A nanobody against a Nocardia anti-sigma factor

The starting design is a 117-residue nanobody set against a mostly helical surface of an anti-sigma factor from Nocardia. Every structure and every verdict on binding here comes from computation, not experiment.

Target sequence: MESRSLCGRVALRVPADVGQLAMLRALTETVMLTADFTIDVVIDVRVALDEVATTLIAAAVPTASIECEFHFDEQRVRVSAAAVTGSDAGLIEHSFGWHFVETLTDSIAVSSADFDAVKSGYPVVVEFTRLRGGNDEG

Starting nanobody: EVQLVESGGGLVQPGGSLTLSCAASGFTSNIIRTAWYRQAPGKKRELVAFITVDGYIYYMDSVKGRFTISRDNAKNSVYLQMNSLRAEDTAVYYCAADTRGRALPSWGQGTLVTVSS

Predicted starting complex, target first:
């Protein structure tokens, strides 16, 4: 019935600045609700991305951008967030913020490349997934 | 470079109220988000609420409508007003600040809240 509207991809790139978090939250809600995710899943994904994006914005090199991508299908949404950071992102996996995001998502991973002299920092990508979840069927 | 000190914890009866304070010092202009976490004995630390420098506020479901987070920029302080307290709110409450230039947040030492008859 709505399988075509349930599949899609949205990408955005904004300055790595706290002032952009409001746009990220609004776009997350819009994308997720348009793709017919339940409100509980929309809230969890929004909170997860806000935590991930806040971490990346805090660590980002000056003038960096944050690149976010939503890829969704009938079963799940996959969200990635990427930025060039001033420090190795390996410690992120040990933070309480990371463990909090783990409770909201079905998978989460971080990868970082070695220092990139052209970009003057460490390219980091955080990716998480969340299943659509079941309907409330008594 | 940012130091956080929590205060306001204590013993309170079910249905009671407490106000927690998180006072920040040091390079506080770099703070982009302040959060309250809590950890009950034997459980993982969980996010309770946060407020961003641009004024966005989040609450976990179980505290929504009962807890209010607020910020006083002049005092470099963030508050958590806790009303209608329940036994399950018993935990050590931690303040955390995300700051520009650091991948990990700064943490306070925690303040204990005990809700019991």
């Amino acid at each position: 019935m709505e399988s075509r509207s349930l599949c899609g991809r949205v990408a955005l790139r904004v300055p790595a600045d706290v002032g952009q978090l409001a746009m990220l939250r609004a776009l997350t809600e819009t994308v997720m609700l348009t793709a017919d995710f339940t409100i509980d899943v929309v809230i969890d994904v929004r909170v997860a991305l806000d935590e991930v994006a806040t971490t990346l914005i805090a660590a980002a090199v000056p003038t960096a951008s944050i690149e976010c991508e939503f890829h969704f299908d009938e079963q799940r949404v996959r969200v990635s967030a990427a930025a060039v950071t001033g420090s190795d992102a390996g410690l992120i996996e040990h933070s309480f913020g990371w463990h909090f995001v783990e409770t909201l998502t079905d998978s989460i991973a971080v990868s970082s490349a070695d220092f990139d002299a052209v970009k003057s920092g460490y390219p980091v990508v955080v990716e998480f997934t969340r299943l659509r979840g079941g309907n409330d069927e008594g | 470079e940012v130091q956080l000190v929590e205060s306001g914890g204590g013993l309170v009866q079910p249905g009671g109220s407490l106000t927690l304070s998180c006072a920040a010092s040091g390079f506080t202009s770099n703070i982009i988000r302040t959060a309250w976490y809590r950890q009950a004995p034997g459980k993982k630390r969980e996010l309770v609420a946060f407020i961003t420098v641009d004024g966005y506020i989040y609450y976990m479901d179980s505290v929504k409508g009962r807890f209010t987070i607020s910020r006083d920029n002049a005092k470099n302080s963030v508050y958590l007003q806790m009303n209608s307290l329940r036994a399950e709110d018993t935990a050590v409450y931690y303040c955390a600040a995300d700051t520009r230039g650091r991948a990990l947040p700064s943490w306070g030492q925690g303040t204990l809240v005990t809700v019991s008859s």

Numbering runs sequentially along each chain, without an antibody scheme. In the binder's CDR1, I32 rests on target V18, T54 and A58, while R33 forms a salt bridge with target E51. In CDR2, V53 meets target V18, D54 and Y56 engage target R25, and Y58 lies on target V47. CDR3 reaches target T54, A58 and L91, and framework residues cover target F96 and F100. Each candidate is made from the best design so far, called the parent.

What happens when Y58W puts a larger aromatic ring into CDR2?

Result: Predicted binding is improved, and this candidate becomes the parent. Tryptophan keeps the tyrosine's contact with target V47 and also reaches F100. Covering more of this hydrophobic patch probably accounts for the gain.

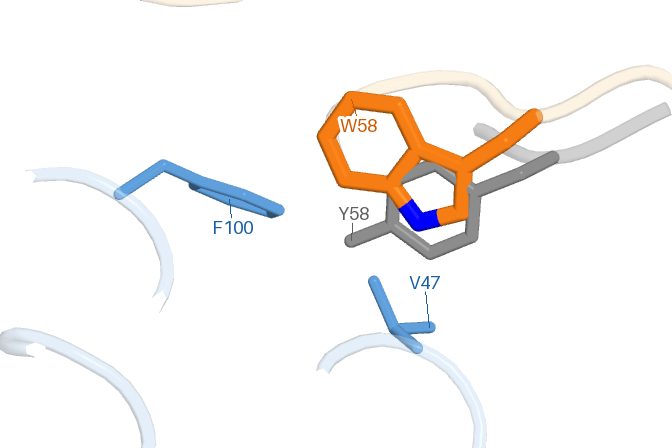
Y58W beside target V47 and F100, with the old side chain gray, the new one orange and target residues blue. In every panel, a dashed line is a polar contact in that particular model; the text counts only contacts that most of the models share.

How does R33P, a proline in CDR1, fare?

Result: The modelled interaction gets much weaker. Arginine pairs with target E51 and leans on T54, whereas the proline candidate cannot be placed reliably. Lost charge and reach are likely causes, and proline may also distort the loop.

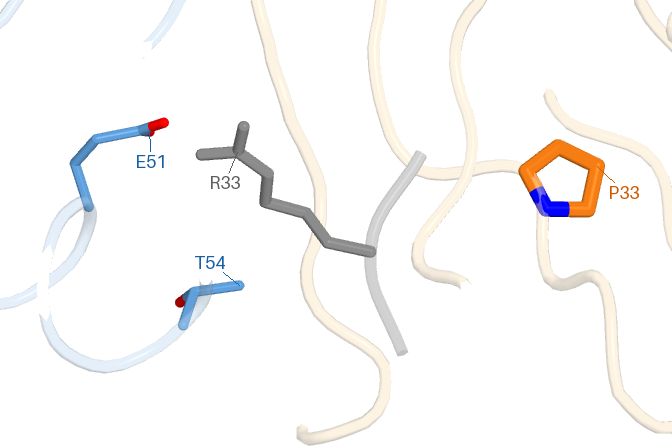
R33P laid onto the parent's pose, with target E51 and T54.

What does D98T do by replacing an acid with a neutral residue in CDR3?

Result: The predicted effect is strongly positive, and the mutation is carried forward. Both residues sit against target T54, while elsewhere binder F50 gains contact with target V47. Threonine may suit the site because burying it costs less than stripping water from a charged aspartate.

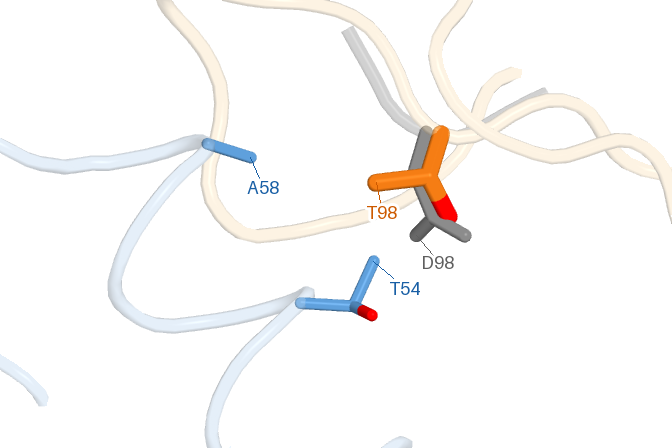
D98T with target T54 and A58.

Does it matter if R100K exchanges one positive CDR3 side chain for another?

Result: Predicted binding is sharply reduced. Arginine and lysine alike only graze target A58, so the contacts do not explain the loss.

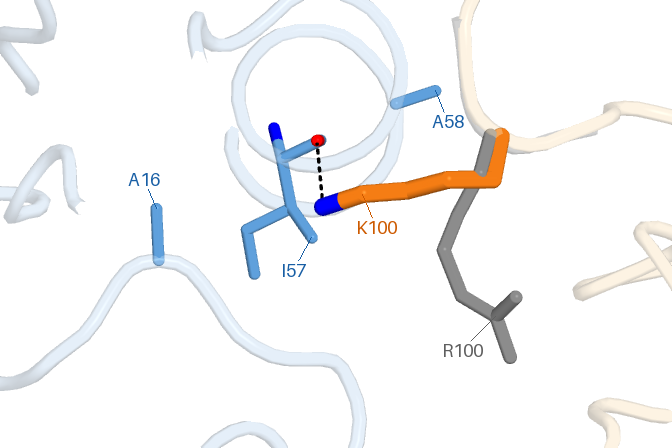
R100K near target A16, I57 and A58.

What follows when Y56E trades a CDR2 ring for a negative charge?

Result: The mutation is predicted to destabilize the complex greatly. Tyrosine lies against target R25, and with glutamate no dependable binding arrangement emerges. An acid could in principle pair with that arginine, but the ring's flat surface may matter more, and nearby target D50 could repel the new charge.

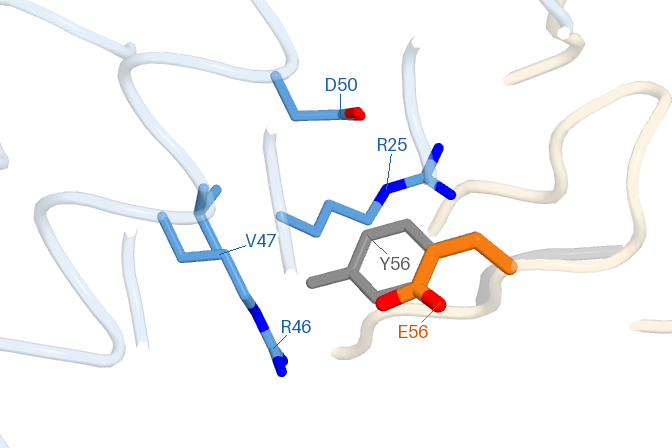
Y56E among target R25, R46, V47 and D50.

And if I32V shortens a CDR1 side chain by one carbon?

Result: The modelled interaction becomes far weaker. Isoleucine spans target V18, T54 and A58, but the valine candidate's placement is uncertain. Valine may be too short to fill that space.

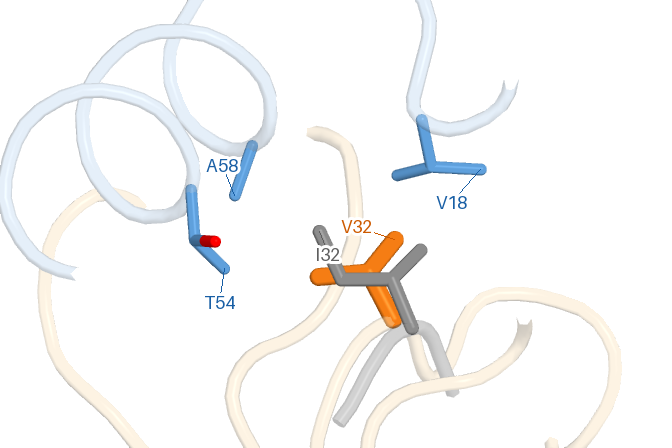
I32V with target V18, T54 and A58.

How does the complex respond to R102L, which makes a charged CDR3 position hydrophobic?

Result: The predicted effect is strongly negative. Leucine brushes target A58 and A59 just as arginine does, leaving no clear cause in the contacts.

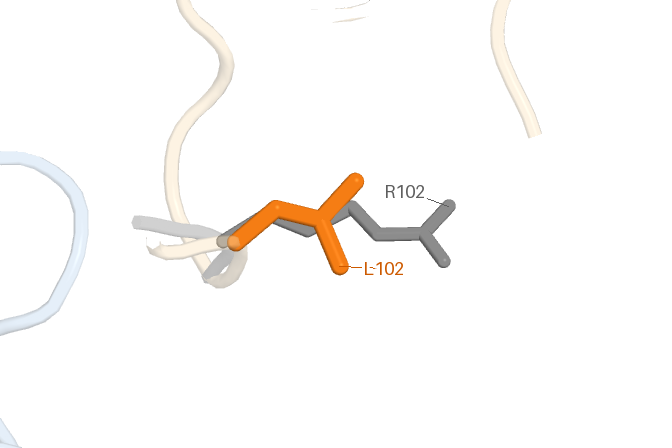
R102L, with no target residue close enough to be drawn.

What about the smaller, beta-branched valine there, R102V?

Result: Predicted binding is again greatly reduced, so the parent keeps R102. Valine retains a light touch on target A58 and loses the one on A59, which seems too little to explain the drop.

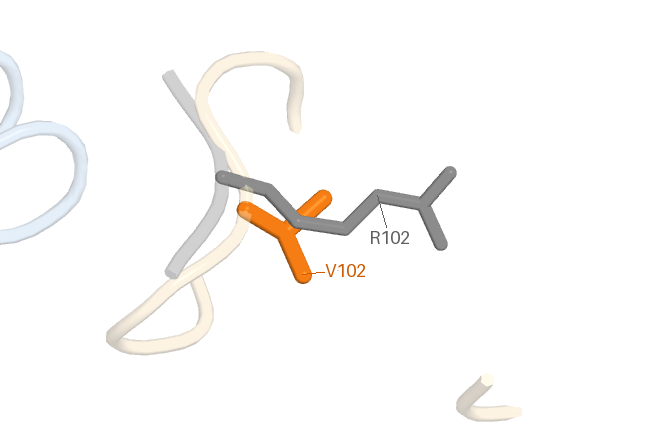
R102V, with no target residue near enough to show.

What comes of L104V, a shorter hydrophobic side chain in CDR3?

Result: The modelled interaction weakens greatly. Leucine reaches target L91 and S95, while valine meets only L91, suggesting that length matters here.

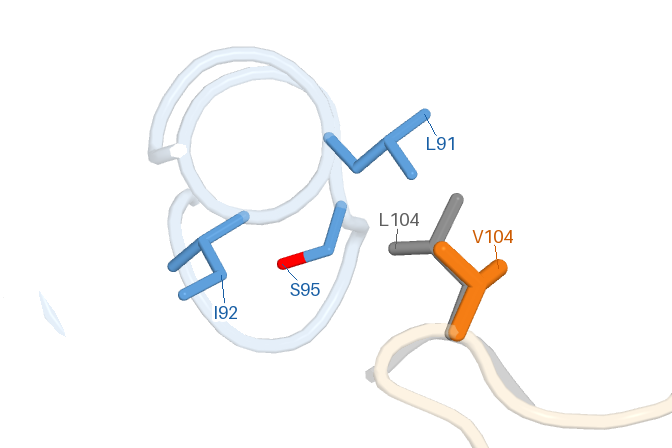
L104V with target L91, I92 and S95.

Suppose R33F places an aromatic ring in CDR1: what then?

Result: Predicted binding is much reduced. Phenylalanine cannot reproduce arginine's salt bridge to target E51, and the candidate has no trustworthy pose. Taken with the proline candidate, this suggests that the position needs a long, positive side chain and that bulk alone is insufficient.

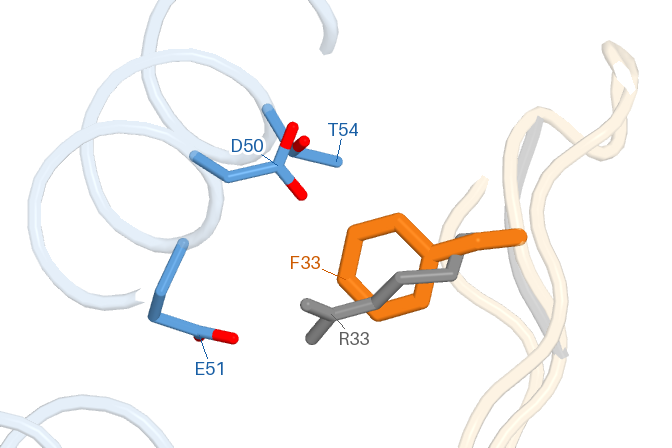
R33F laid onto the parent's pose, with target D50, E51 and T54.

What is the effect of W58G, which removes a CDR2 side chain altogether?

Result: It is predicted to destabilize the complex severely. Tryptophan covers target V47 and F100, whereas glycine makes no lasting contact, presumably leaving that patch poorly covered.

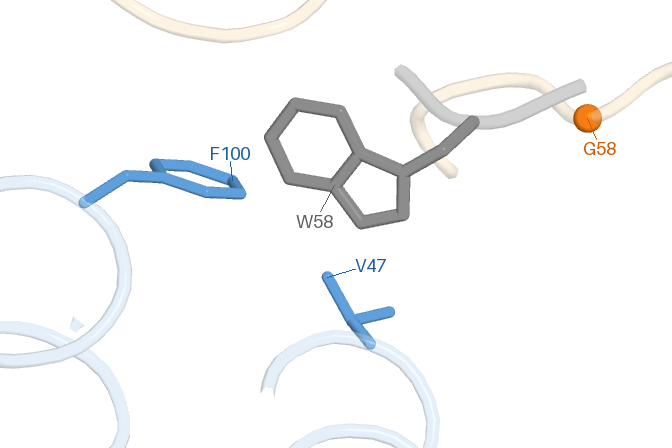
W58G with target V47 and F100.

How does a bulkier CDR1 residue, I32F, compare with the parent?

Result: The predicted effect is large and negative. The ring keeps target V18 and A58 but exchanges T54 for I57, and binder F50 comes off target V47. Since valine also does poorly, this site appears to select for isoleucine's shape as well as its hydrophobicity.

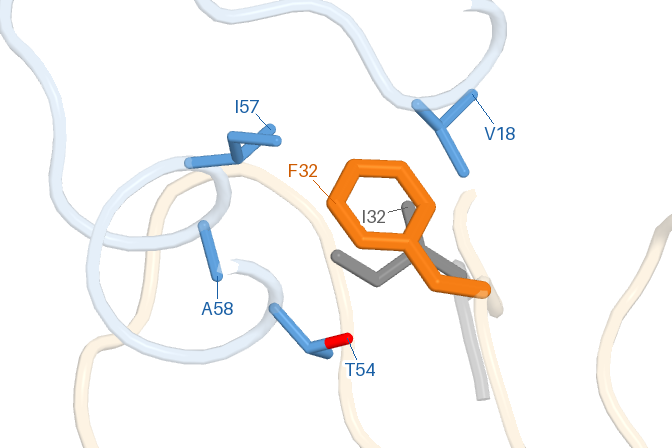
I32F among target V18, T54, I57 and A58.

What changes when T52S takes a methyl group out of CDR2?

Result: The modelled interaction gets stronger, making this the new parent. Threonine skims target R25, and serine skims both R25 and D50. The smaller residue may let the loop settle beside these charges, though such light contacts make that explanation tentative.

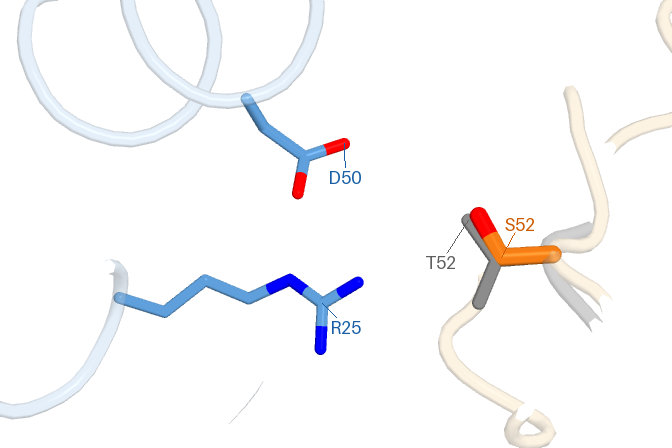
T52S with target R25 and D50.

Where does T98F, a large ring in CDR3, lead?

Result: Predicted binding is heavily reduced. Threonine's contact with target T54 gives way to contacts with T55 and F96. Around target F96, binder Y37 gains a hydrogen bond to its backbone, binder P105 moves into contact, and binder R45 loses its hold. The ring probably forces a less favorable fit despite the new contacts.

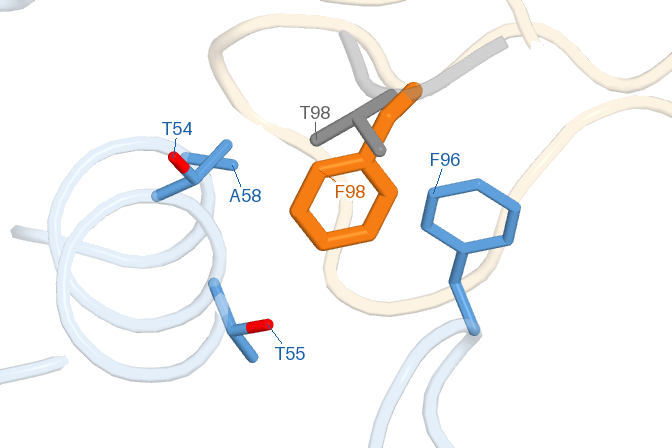
T98F with target T54, T55, A58 and F96.

What if W58L swaps the CDR2 aromatic for a branched aliphatic side chain?

Result: Predicted binding is essentially unchanged, and the parent keeps tryptophan. Leucine still meets target V47 and F100. Binder M60 gains target F100, while binder F50 and Y56 lose target V47 and D50, respectively. An aromatic ring therefore seems optional at this position.

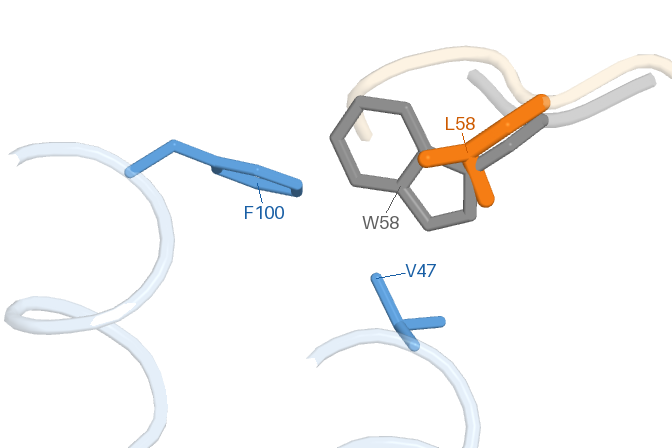
W58L with target V47 and F100.

How does R102L behave now that the parent carries S52?

Result: The predicted effect is about neutral, and arginine stays. In this parent, the R102 backbone hydrogen-bonds to the backbone of target A58, whereas leucine only brushes A58 and A59. The contacts do not explain why the earlier penalty disappears, but a mutation's outcome can evidently depend on its parent.

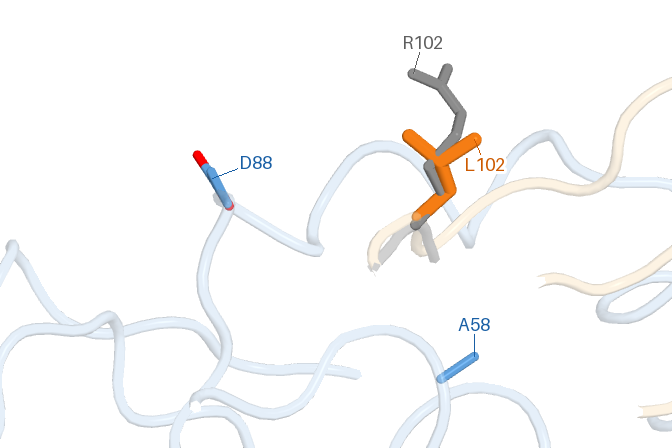
R102L near target A58 and D88.

What does A103V do by adding bulk to CDR3?

Result: The modelled interaction holds about level, so the mutation is not kept. Alanine lightly touches target T55, A59, S87 and I92, while valine presses on I92 alone. The firmer contact may simply offset the lost ones.

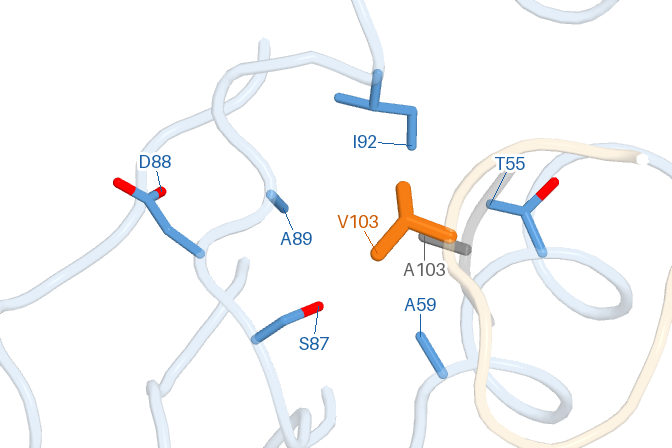
A103V among target T55, A59, S87, D88, A89 and I92.

How does flexible methionine serve in CDR2, as W58M?

Result: This mutation is predicted to destabilize the complex substantially. Methionine keeps target V47 but misses F100. As in the leucine candidate, binder M60 picks up target F100 and binder F50 leaves target V47, so the difference plausibly lies in whether residue 58 itself reaches F100.

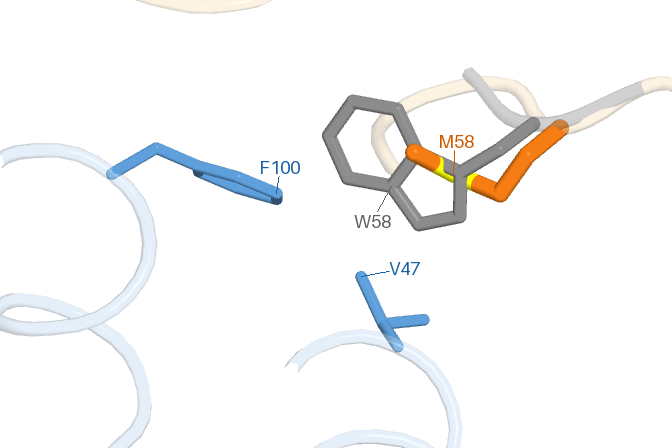
W58M with target V47 and F100.

The best design overall carries Y58W, D98T and T52S. Its predicted binding is greatly improved over the start, and its interface is modelled with confidence.

Final nanobody: EVQLVESGGGLVQPGGSLTLSCAASGFTSNIIRTAWYRQAPGKKRELVAFISVDGYIWYMDSVKGRFTISRDNAKNSVYLQMNSLRAEDTAVYYCAATTRGRALPSWGQGTLVTVSS

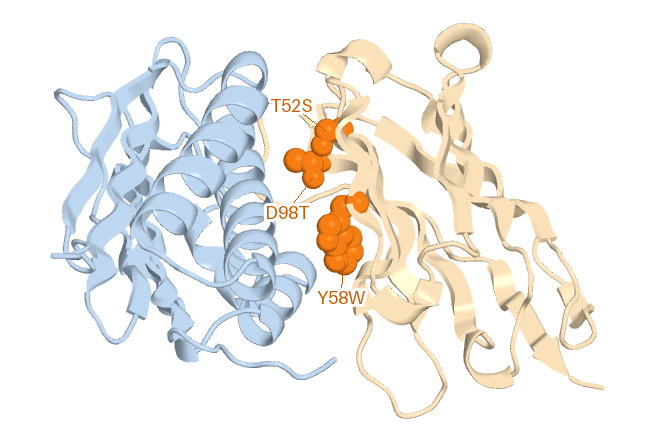
The whole final complex, with the target pale blue, the binder pale orange and the side chains changed by T52S, Y58W and D98T as orange spheres.

So what does this target want from a binder? At its charged patch, the predictions favor binder R33, which in the final design forms salt bridges with target D50 and E51, along with the ring of binder Y56 against target R25 and D50 and a small serine at binder position 52. On the neighboring surfaces, they favor isoleucine at binder position 32, a small neutral threonine at 98, leucine's reach at 104, and a hydrophobic residue at 58, tryptophan or leucine, that spans target V47 and F100.

Other modelled contacts support these. Binder D54 pairs with target R25, the backbones of binder G101 and R102 bond to target A58, framework Y37, R45 and W107 surround target F96, and framework L47 covers target F100.

The predictions argue against removing the charge at binder position 33, putting an acid at 56 or 98, resizing 32, shortening 104, placing a large ring at 98, or losing the span of 58. They also favor keeping binder R100 and, less consistently, R102, since even side chains that hardly meet the target can be costly to change.